# Changing a nanobody's interface with a DUF5615 protein

The target is a DUF5615 domain-containing protein from Planctomycetota. The site spans parts of its helices and neighbouring loops, mixing hydrophobic and charged side chains.

Target sequence: MPLAVYMDVHVPMSVTQSLRRRGLDVLTSQEDDTAAVDDQTLLARATDLGRVLFSQDQDFLSIAAEWQAAGRWFLGIVFAPQRGVSLGGLAADLELLLTCCDPQELANRVTYLPLK

Starting nanobody: QVQLVESGGGLVQPGGSLRLSCAASGFTFSKYPMNWVRQPPGKGLEWVSGITGKVKTAVYADSVEGRFTIIRDNDKKMVYLQMTSLKTEDTAVYYCAKDTYIPGRGGELGYAHEGQGTQVTVSS

Backbone model:
Amino acid sequence: MPLAVYMDVHVPMSVTQSLRRRGLDVLTSQEDDTAAVDDQTLLARATDLGRVLFSQDQDFLSIAAEWQAAGRWFLGIVFAPQRGVSLGGLAADLELLLTCCDPQELANRVTYLPLK
Amino acid sequence: QVQLVESGGGLVQPGGSLRLSCAASGFTFSKYPMNWVRQPPGKGLEWVSGITGKVKTAVYADSVEGRFTIIRDNDKKMVYLQMTSLKTEDTAVYYCAKDTYIPGRGGELGYAHEGQGTQVTVSS
Repeated sequence: MPLAVYMDVHVPMSVTQSLRRRGLDVLTSQEDDTAAVDDQTLLARATDLGRVLFSQDQDFLSIAAEWQAAGRWFLGIVFAPQRGVSLGGLAADLELLLTCCDPQELANRVTYLPLK
Repeated sequence: QVQLVESGGGLVQPGGSLRLSCAASGFTFSKYPMNWVRQPPGKGLEWVSGITGKVKTAVYADSVEGRFTIIRDNDKKMVYLQMTSLKTEDTAVYYCAKDTYIPGRGGELGYAHEGQGTQVTVSS
């Protein structure tokens, strides 16, 4: 069963639409009424909903390091830089990750896109 | 009010098995992730495993992955921890916990609600 994903408010809609066309379970921060919520609360919200968080915001890298050091669990963060990647490539890599990984492989970790 | 009651602990030899139970009441059980945390002798709390509400996605600390299984029964409002291949390092008081995050407690391991715990002792 493919993993469900939670999209940060700044993720381009084209990525969300592409994943949805492929039958993946996507929730956006705008749809969940969390567009103005701080990043730590957002990561907790995604985990509570059973979703891996996708973001291009570097703040989540620092948050992940803090949570890892504190032993505080999260269901996983998938991070992509804003430059050097195509939106179509991000959608394809994200689909592959969500369909091929189980939660234990992503939990408490940051997974970087593009995939190698 | 939230109540969590753990049971099933005991004394077991290394390599043995135990099944812990947690009876939950006072909240809409299926809406919340549930956790097992433990406190080894003379140490702070250590997260063991979590399971999400309706989807029942389970994740484990590296130290217990492959040996422990978290299970929830939303109809009975129960959480279980099936422990196998127990090691002396697993000796601890085990707590069932609701919620993985309390706003304003960033960076510290903390749970909004915990039960009284159940003692697991692994010794030859």

All structures and binding outcomes here are computed predictions, not measurements. Numbering is sequential along each chain and follows no antibody scheme.

Initially, binder Asn35, Trp47 and Val59 surround target Trp73, while binder Thr57 rests against target Leu75 and Pro103. Binder Pro33 and Thr100 meet target Asp48. Each candidate is compared with the reference, the best design so far, beginning with this nanobody.

## T57F and R105S

T57F with R105S is predicted to be damaging, and no reliable pose emerges. Phenylalanine replaces a small side chain against target Leu75 and Pro103, while binder Arg105 has no stable contact to lose. Neither change can be blamed individually.

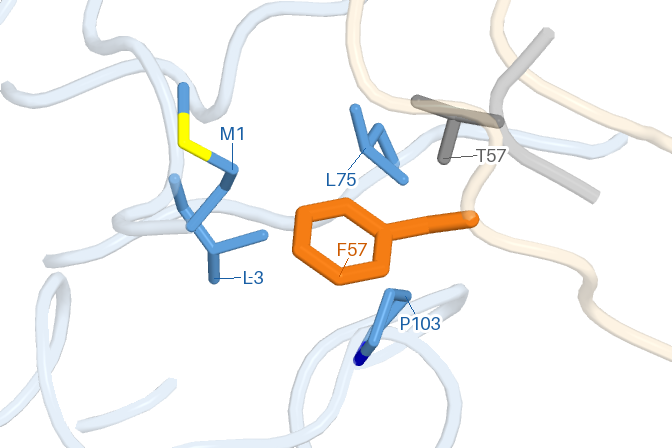
T57F beside target Leu3, Leu75 and Pro103, with the old side chain gray, the new one orange and target residues blue. Only one of the repeated predictions is pictured each time, with dashes for its possible hydrogen bonds; the discussion ignores those that don't recur across predictions.

## T52S, T100K and G106L

Together, T52S, T100K and G106L come out behind in the prediction. In the reference, binder Thr52 lies against target Gly50, and binder Gly106 grazes target Arg72. Lysine might seem a good replacement for the threonine that hydrogen-bonds to acidic target Asp48, but no dependable pose supports a salt bridge.

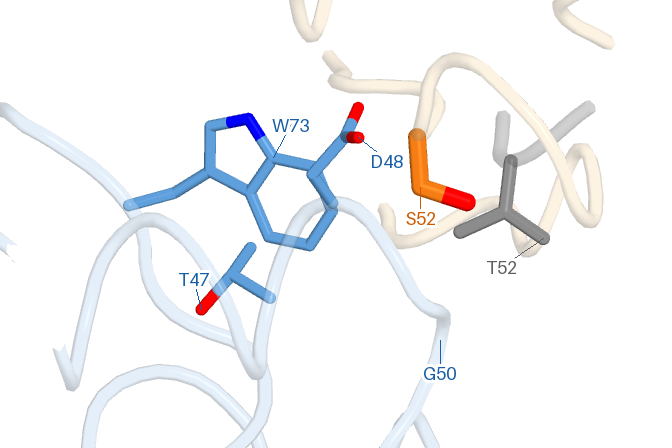
T52S with target Thr47, Asp48, Gly50 and Trp73.

## Y101E and G107V

The prediction finds Y101E plus G107V damaging, leaving the nanobody's placement uncertain. Glutamate removes a ring lying against target Ala44 and Arg72, and valine may stiffen the binder loop where it brushes target Ala70.

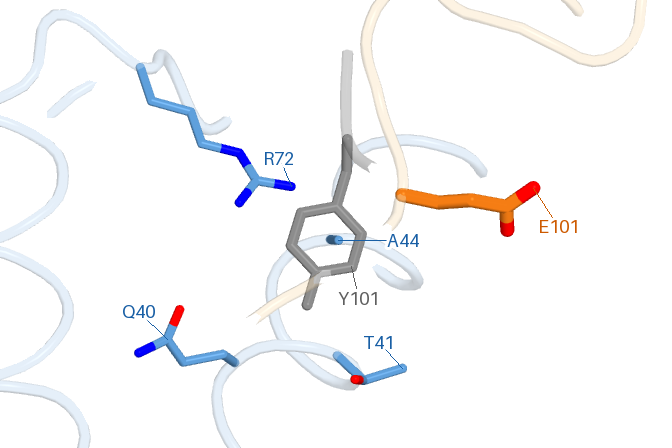
Y101E near target Gln40, Thr41, Ala44 and Arg72.

## N35Y and T57F

Pairing N35Y with T57F is predicted to be damaging. Binder Asn35 hydrogen-bonds to target Trp73, and tyrosine may be too bulky to take its place. Another ring arrives beside target Leu75, however, and no trustworthy pose shows what either does.

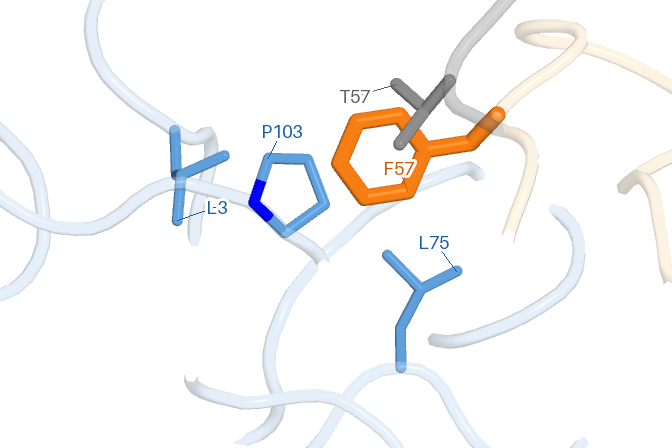
T57F beside target Leu3, Leu75 and Pro103.

## T52S, T100A and L109I

The candidate with T52S, T100A and L109I falls behind in the prediction and has no settled pose. Alanine cannot keep threonine's side-chain hydrogen bond to target Asp48. Serine offers less surface to target Gly50, and isoleucine reshapes a residue that only skims target Ala70 through Arg72.

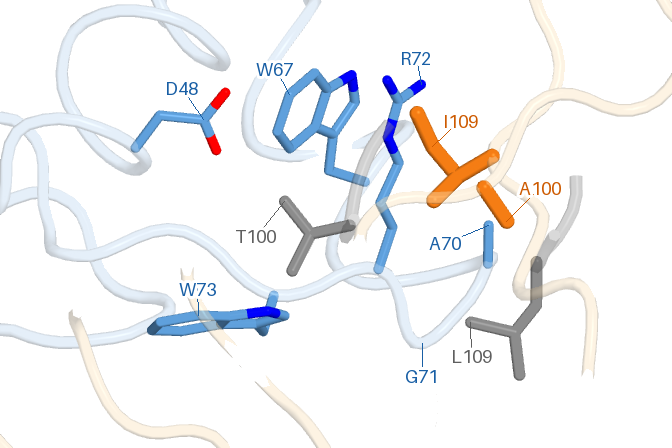
L109I and T100A overlaid on the reference pose, near target Asp48, Trp67 and Arg72.

## T57I, T100N and R105D

T57I, T100N and R105D come out ahead in the prediction, and all are carried forward. Binder Ile57 keeps the contacts with target Leu75 and Pro103 and also reaches target Gly50, plausibly suiting this nonpolar patch better than threonine.

Binder Asn100 trades the bond to target Asp48 for hydrogen bonds to target Arg72, which it also lies against, and the backbone of target Trp73. Binder position 105 still has no lasting contact, and binder Tyr60 loses its packing against target Gln104. The credit belongs to the combination.

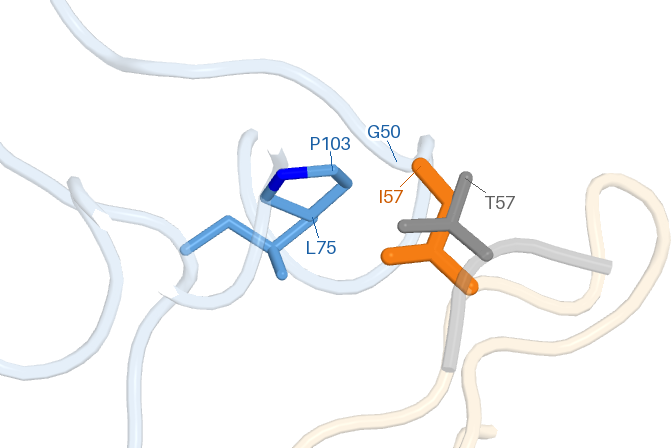
T57I with target Gly50, Leu75 and Pro103.

## V59Y and L109D

V59Y with L109D is predicted to be severely damaging, and no credible complex results. In the reference, binder Val59 fits against target Trp73 and Ala107, and binder Leu109 now touches target Trp67. Tyrosine may crowd the first patch, while aspartate brings charge to the second.

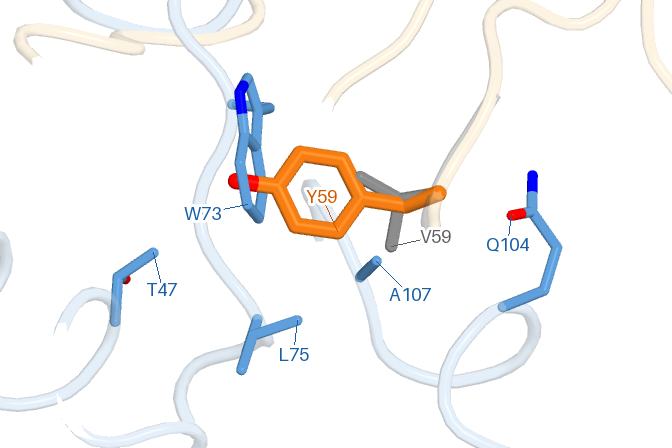
V59Y overlaid on the reference pose, near target Trp73, Leu75 and Ala107.

## D99Y, Y101F and L109G

The prediction puts D99Y, Y101F and L109G far behind, without a clear pose. Replacing binder Asp99 removes a like charge near target Asp48. Any relief may be outweighed by tyrosine's bulk, by losing the hydroxyl of binder Tyr101, which hydrogen-bonds to target Thr41, or by removing leucine from target Trp67.

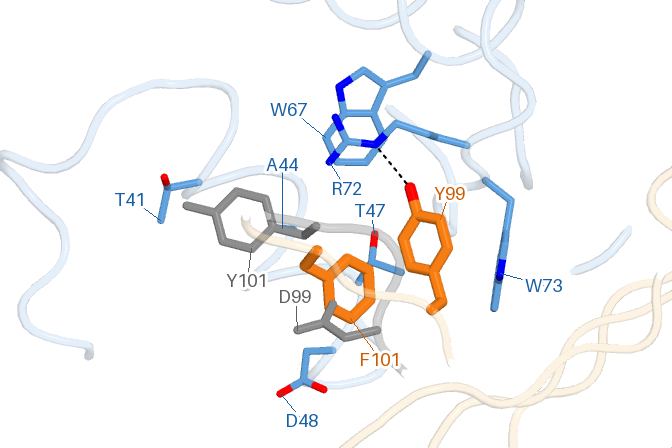
Y101F and D99Y near target Thr41, Ala44, Asp48 and Arg72.

## G50D and Y101Q

Combining G50D and Y101Q is predicted to be strongly damaging. Binder Gly50 sits at the edge of target Trp73, where a charged side chain may fit poorly. Glutamine removes the ring resting on target Thr41 and Ala44. The pose is too uncertain to confirm either explanation.

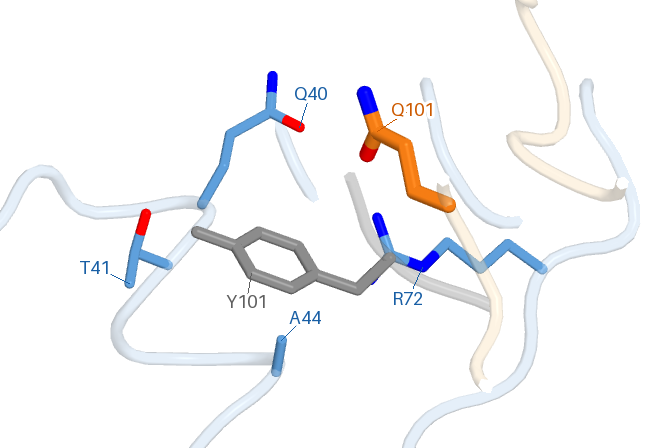
Y101Q overlaid on the reference pose, near target Thr41, Ala44 and Arg72.

## G53R, N100F and Y101D

G53R, N100F and Y101D land far behind in the prediction, with no convincing placement. Phenylalanine lacks the amide that binder Asn100 presents to target Arg72 and Trp73. Arginine adds bulk near target Asp48, and aspartate gives up aromatic contact with target Thr41 and Ala44.

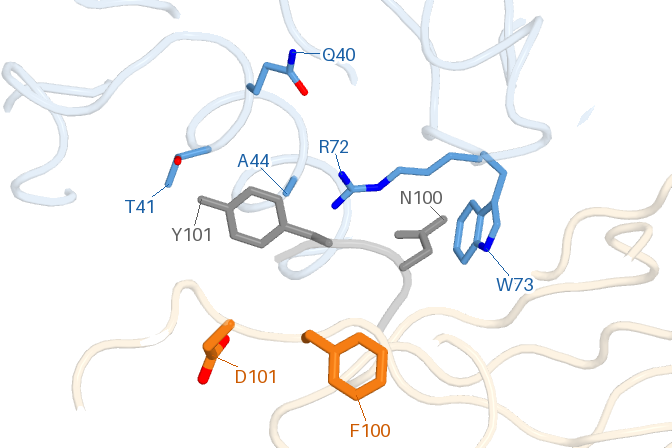
N100F and Y101D overlaid on the reference pose, near target Thr41, Arg72 and Trp73.

## P33A and K56G

P33A with K56G is predicted to be advantageous, and both changes join the reference. Where binder Pro33 simply rests against target Asp48, Ala33 makes a backbone hydrogen bond, probably through the NH that proline lacks.

Binder Gly53 also gains a backbone-to-backbone bond with target Asp48, and binder Asn35 settles against target Trp73. Binder position 56 has no persistent contact before or after, though glycine could help by letting its loop adjust.

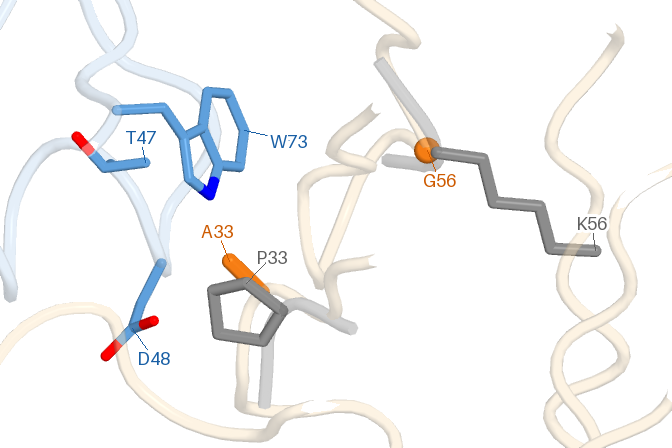
P33A and K56G with target Thr47, Asp48 and Trp73.

## K31D and N35T

K31D plus N35T comes out far ahead in the prediction and becomes the reference. Binder position 31 only grazes target Asp48 with either charge. Binder Thr35 keeps the hydrogen bond to target Trp73 without asparagine's packing, while binder Ala33 and Thr52 gain contact with that residue. The shorter side chain may let its neighbours close in, although the changes are not tested separately.

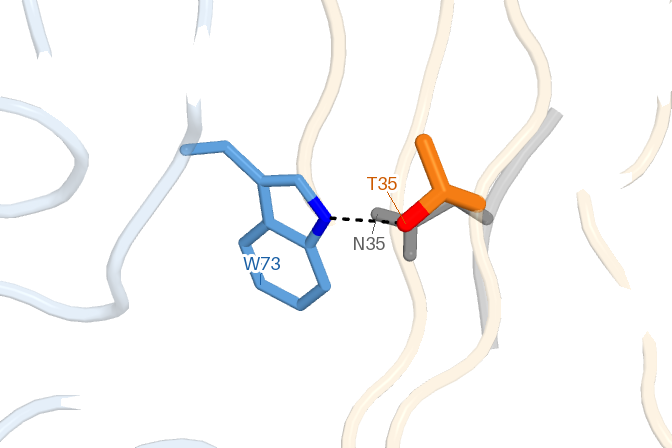
N35T beside target Trp73.

## T35N and N100T

The reversions T35N and N100T are predicted to be highly damaging. Binder Asn35 now only brushes target Trp73, losing the hydrogen bond. Binder Thr100 still leans on target Arg72 but bonds to neither it nor the target Trp73 backbone. These lost polar links probably explain the decline.

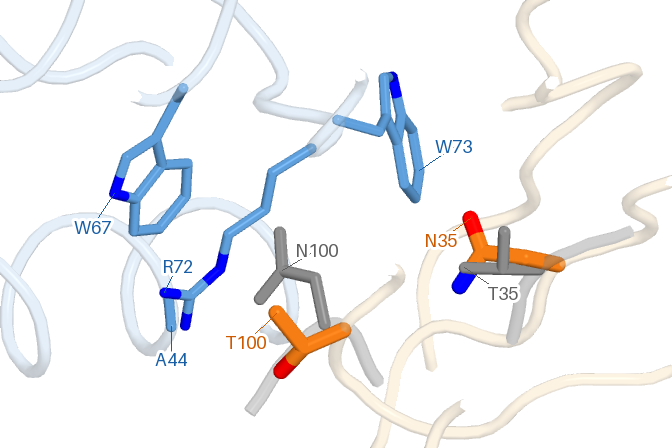
N100T and T35N near target Trp67, Arg72 and Trp73.

## T35Y and T52N

With T35Y and T52N, the candidate drops far behind in the prediction and lacks a reliable pose. Tyrosine may overfill the space where binder Thr35 bonds to target Trp73. Asparagine puts a more polar group where binder Thr52 nestles among target Thr47, Gly50, Trp73 and Leu75.

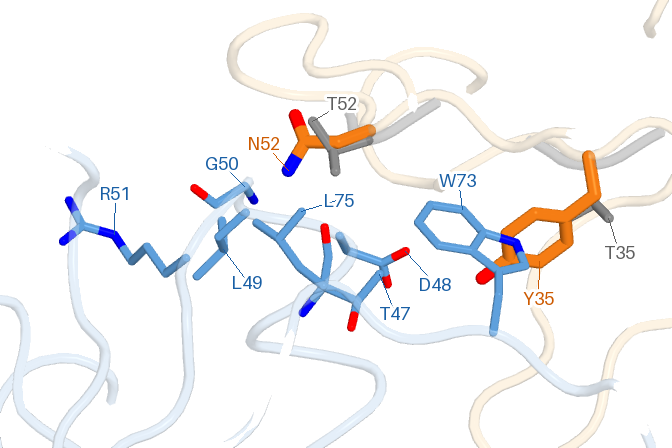
T52N and T35Y overlaid on the reference pose, near target Thr47, Gly50, Trp73 and Leu75.

## A33Y and Y101Q

A33Y with Y101Q is predicted to be very damaging, leaving the pose unresolved. Binder Ala33 sits close against target Asp48 and Trp73, whereas binder Tyr101 now merely skims target Arg72. Crowding at position 33 is therefore the likelier cause, though it is not isolated.

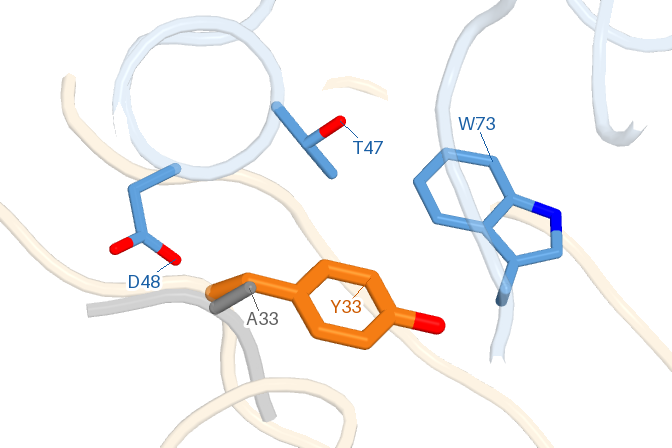
A33Y with target Thr47, Asp48 and Trp73.

## Y101W and E108K

Y101W and E108K are predicted to be tolerated, finishing about level, so the reference stays. Binder Trp101 loses tyrosine's glancing contact with target Arg72, and binder position 108 has no regular partner with either charge. Both positions appear peripheral in this pose.

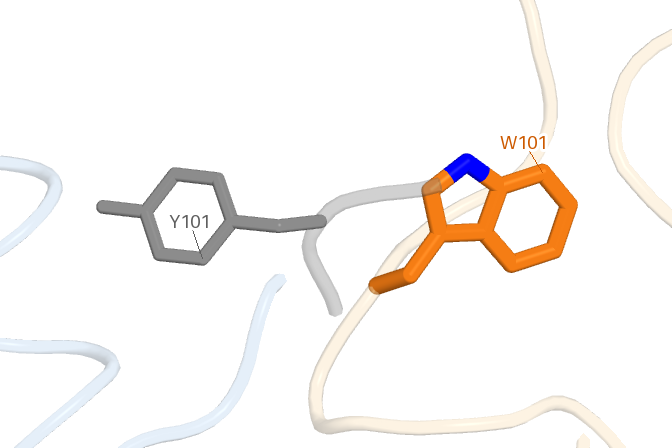
Y101W, with the reference binder overlaid on the candidate's pose.

## T52S and I57F

T52S with I57F comes out behind in the prediction. Binder Phe57 retains isoleucine's partners and adds target Met1 and Leu3, while binder Lys54 gains contact with target Leu49. Binder Ser52, however, loses target Leu75 and only grazes threonine's other partners. Added contact at the rim apparently fails to offset a missing methyl group near the centre.

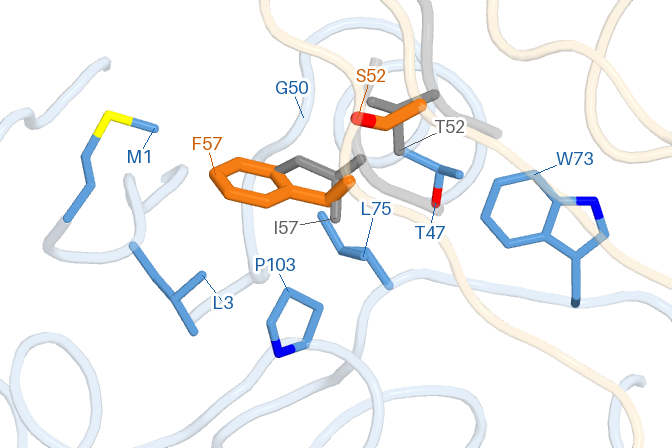
I57F and T52S near target Met1, Leu3, Gly50, Trp73 and Leu75.

## The final design and the target's preferences

The best design carries K31D, P33A, N35T, K56G, T57I, T100N and R105D. It comes out far ahead of the start in the prediction, with a confidently modelled interface.

Final sequence: QVQLVESGGGLVQPGGSLRLSCAASGFTFSDYAMTWVRQPPGKGLEWVSGITGKVGIAVYADSVEGRFTIIRDNDKKMVYLQMTSLKTEDTAVYYCAKDNYIPGDGGELGYAHEGQGTQVTVSS

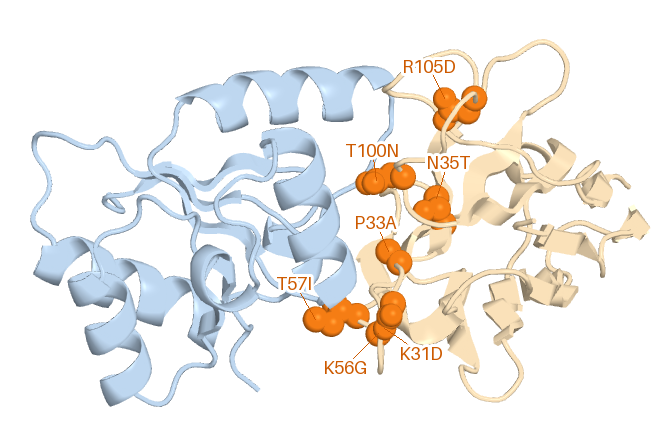
The final complex, with the target pale blue, the binder pale orange and side chains that differ from the start as orange spheres.

The predictions favor a close fit around target Trp73. Binder Thr35 supplies a compact hydrogen-bonding group, while binder Ala33, Trp47, Thr52 and Val59 provide packing. They also favor small residues at binder positions 33 and 53, whose backbones bond to target Asp48, and asparagine at 100 for polar links to target Arg72 and Trp73. Aliphatic binder Ile57 covers target Leu75 and Pro103, and the unchanged binder Tyr60 and Glu65 meet target Gln104.

The predictions disfavor candidates with tyrosine at binder positions 33, 35 or 59, phenylalanine at 57, serine or asparagine at 52, or a replacement for Asn100. Because every candidate combines changes, these individual preferences remain inferences. Overall, they point toward compact side chains that leave room for the backbones to meet.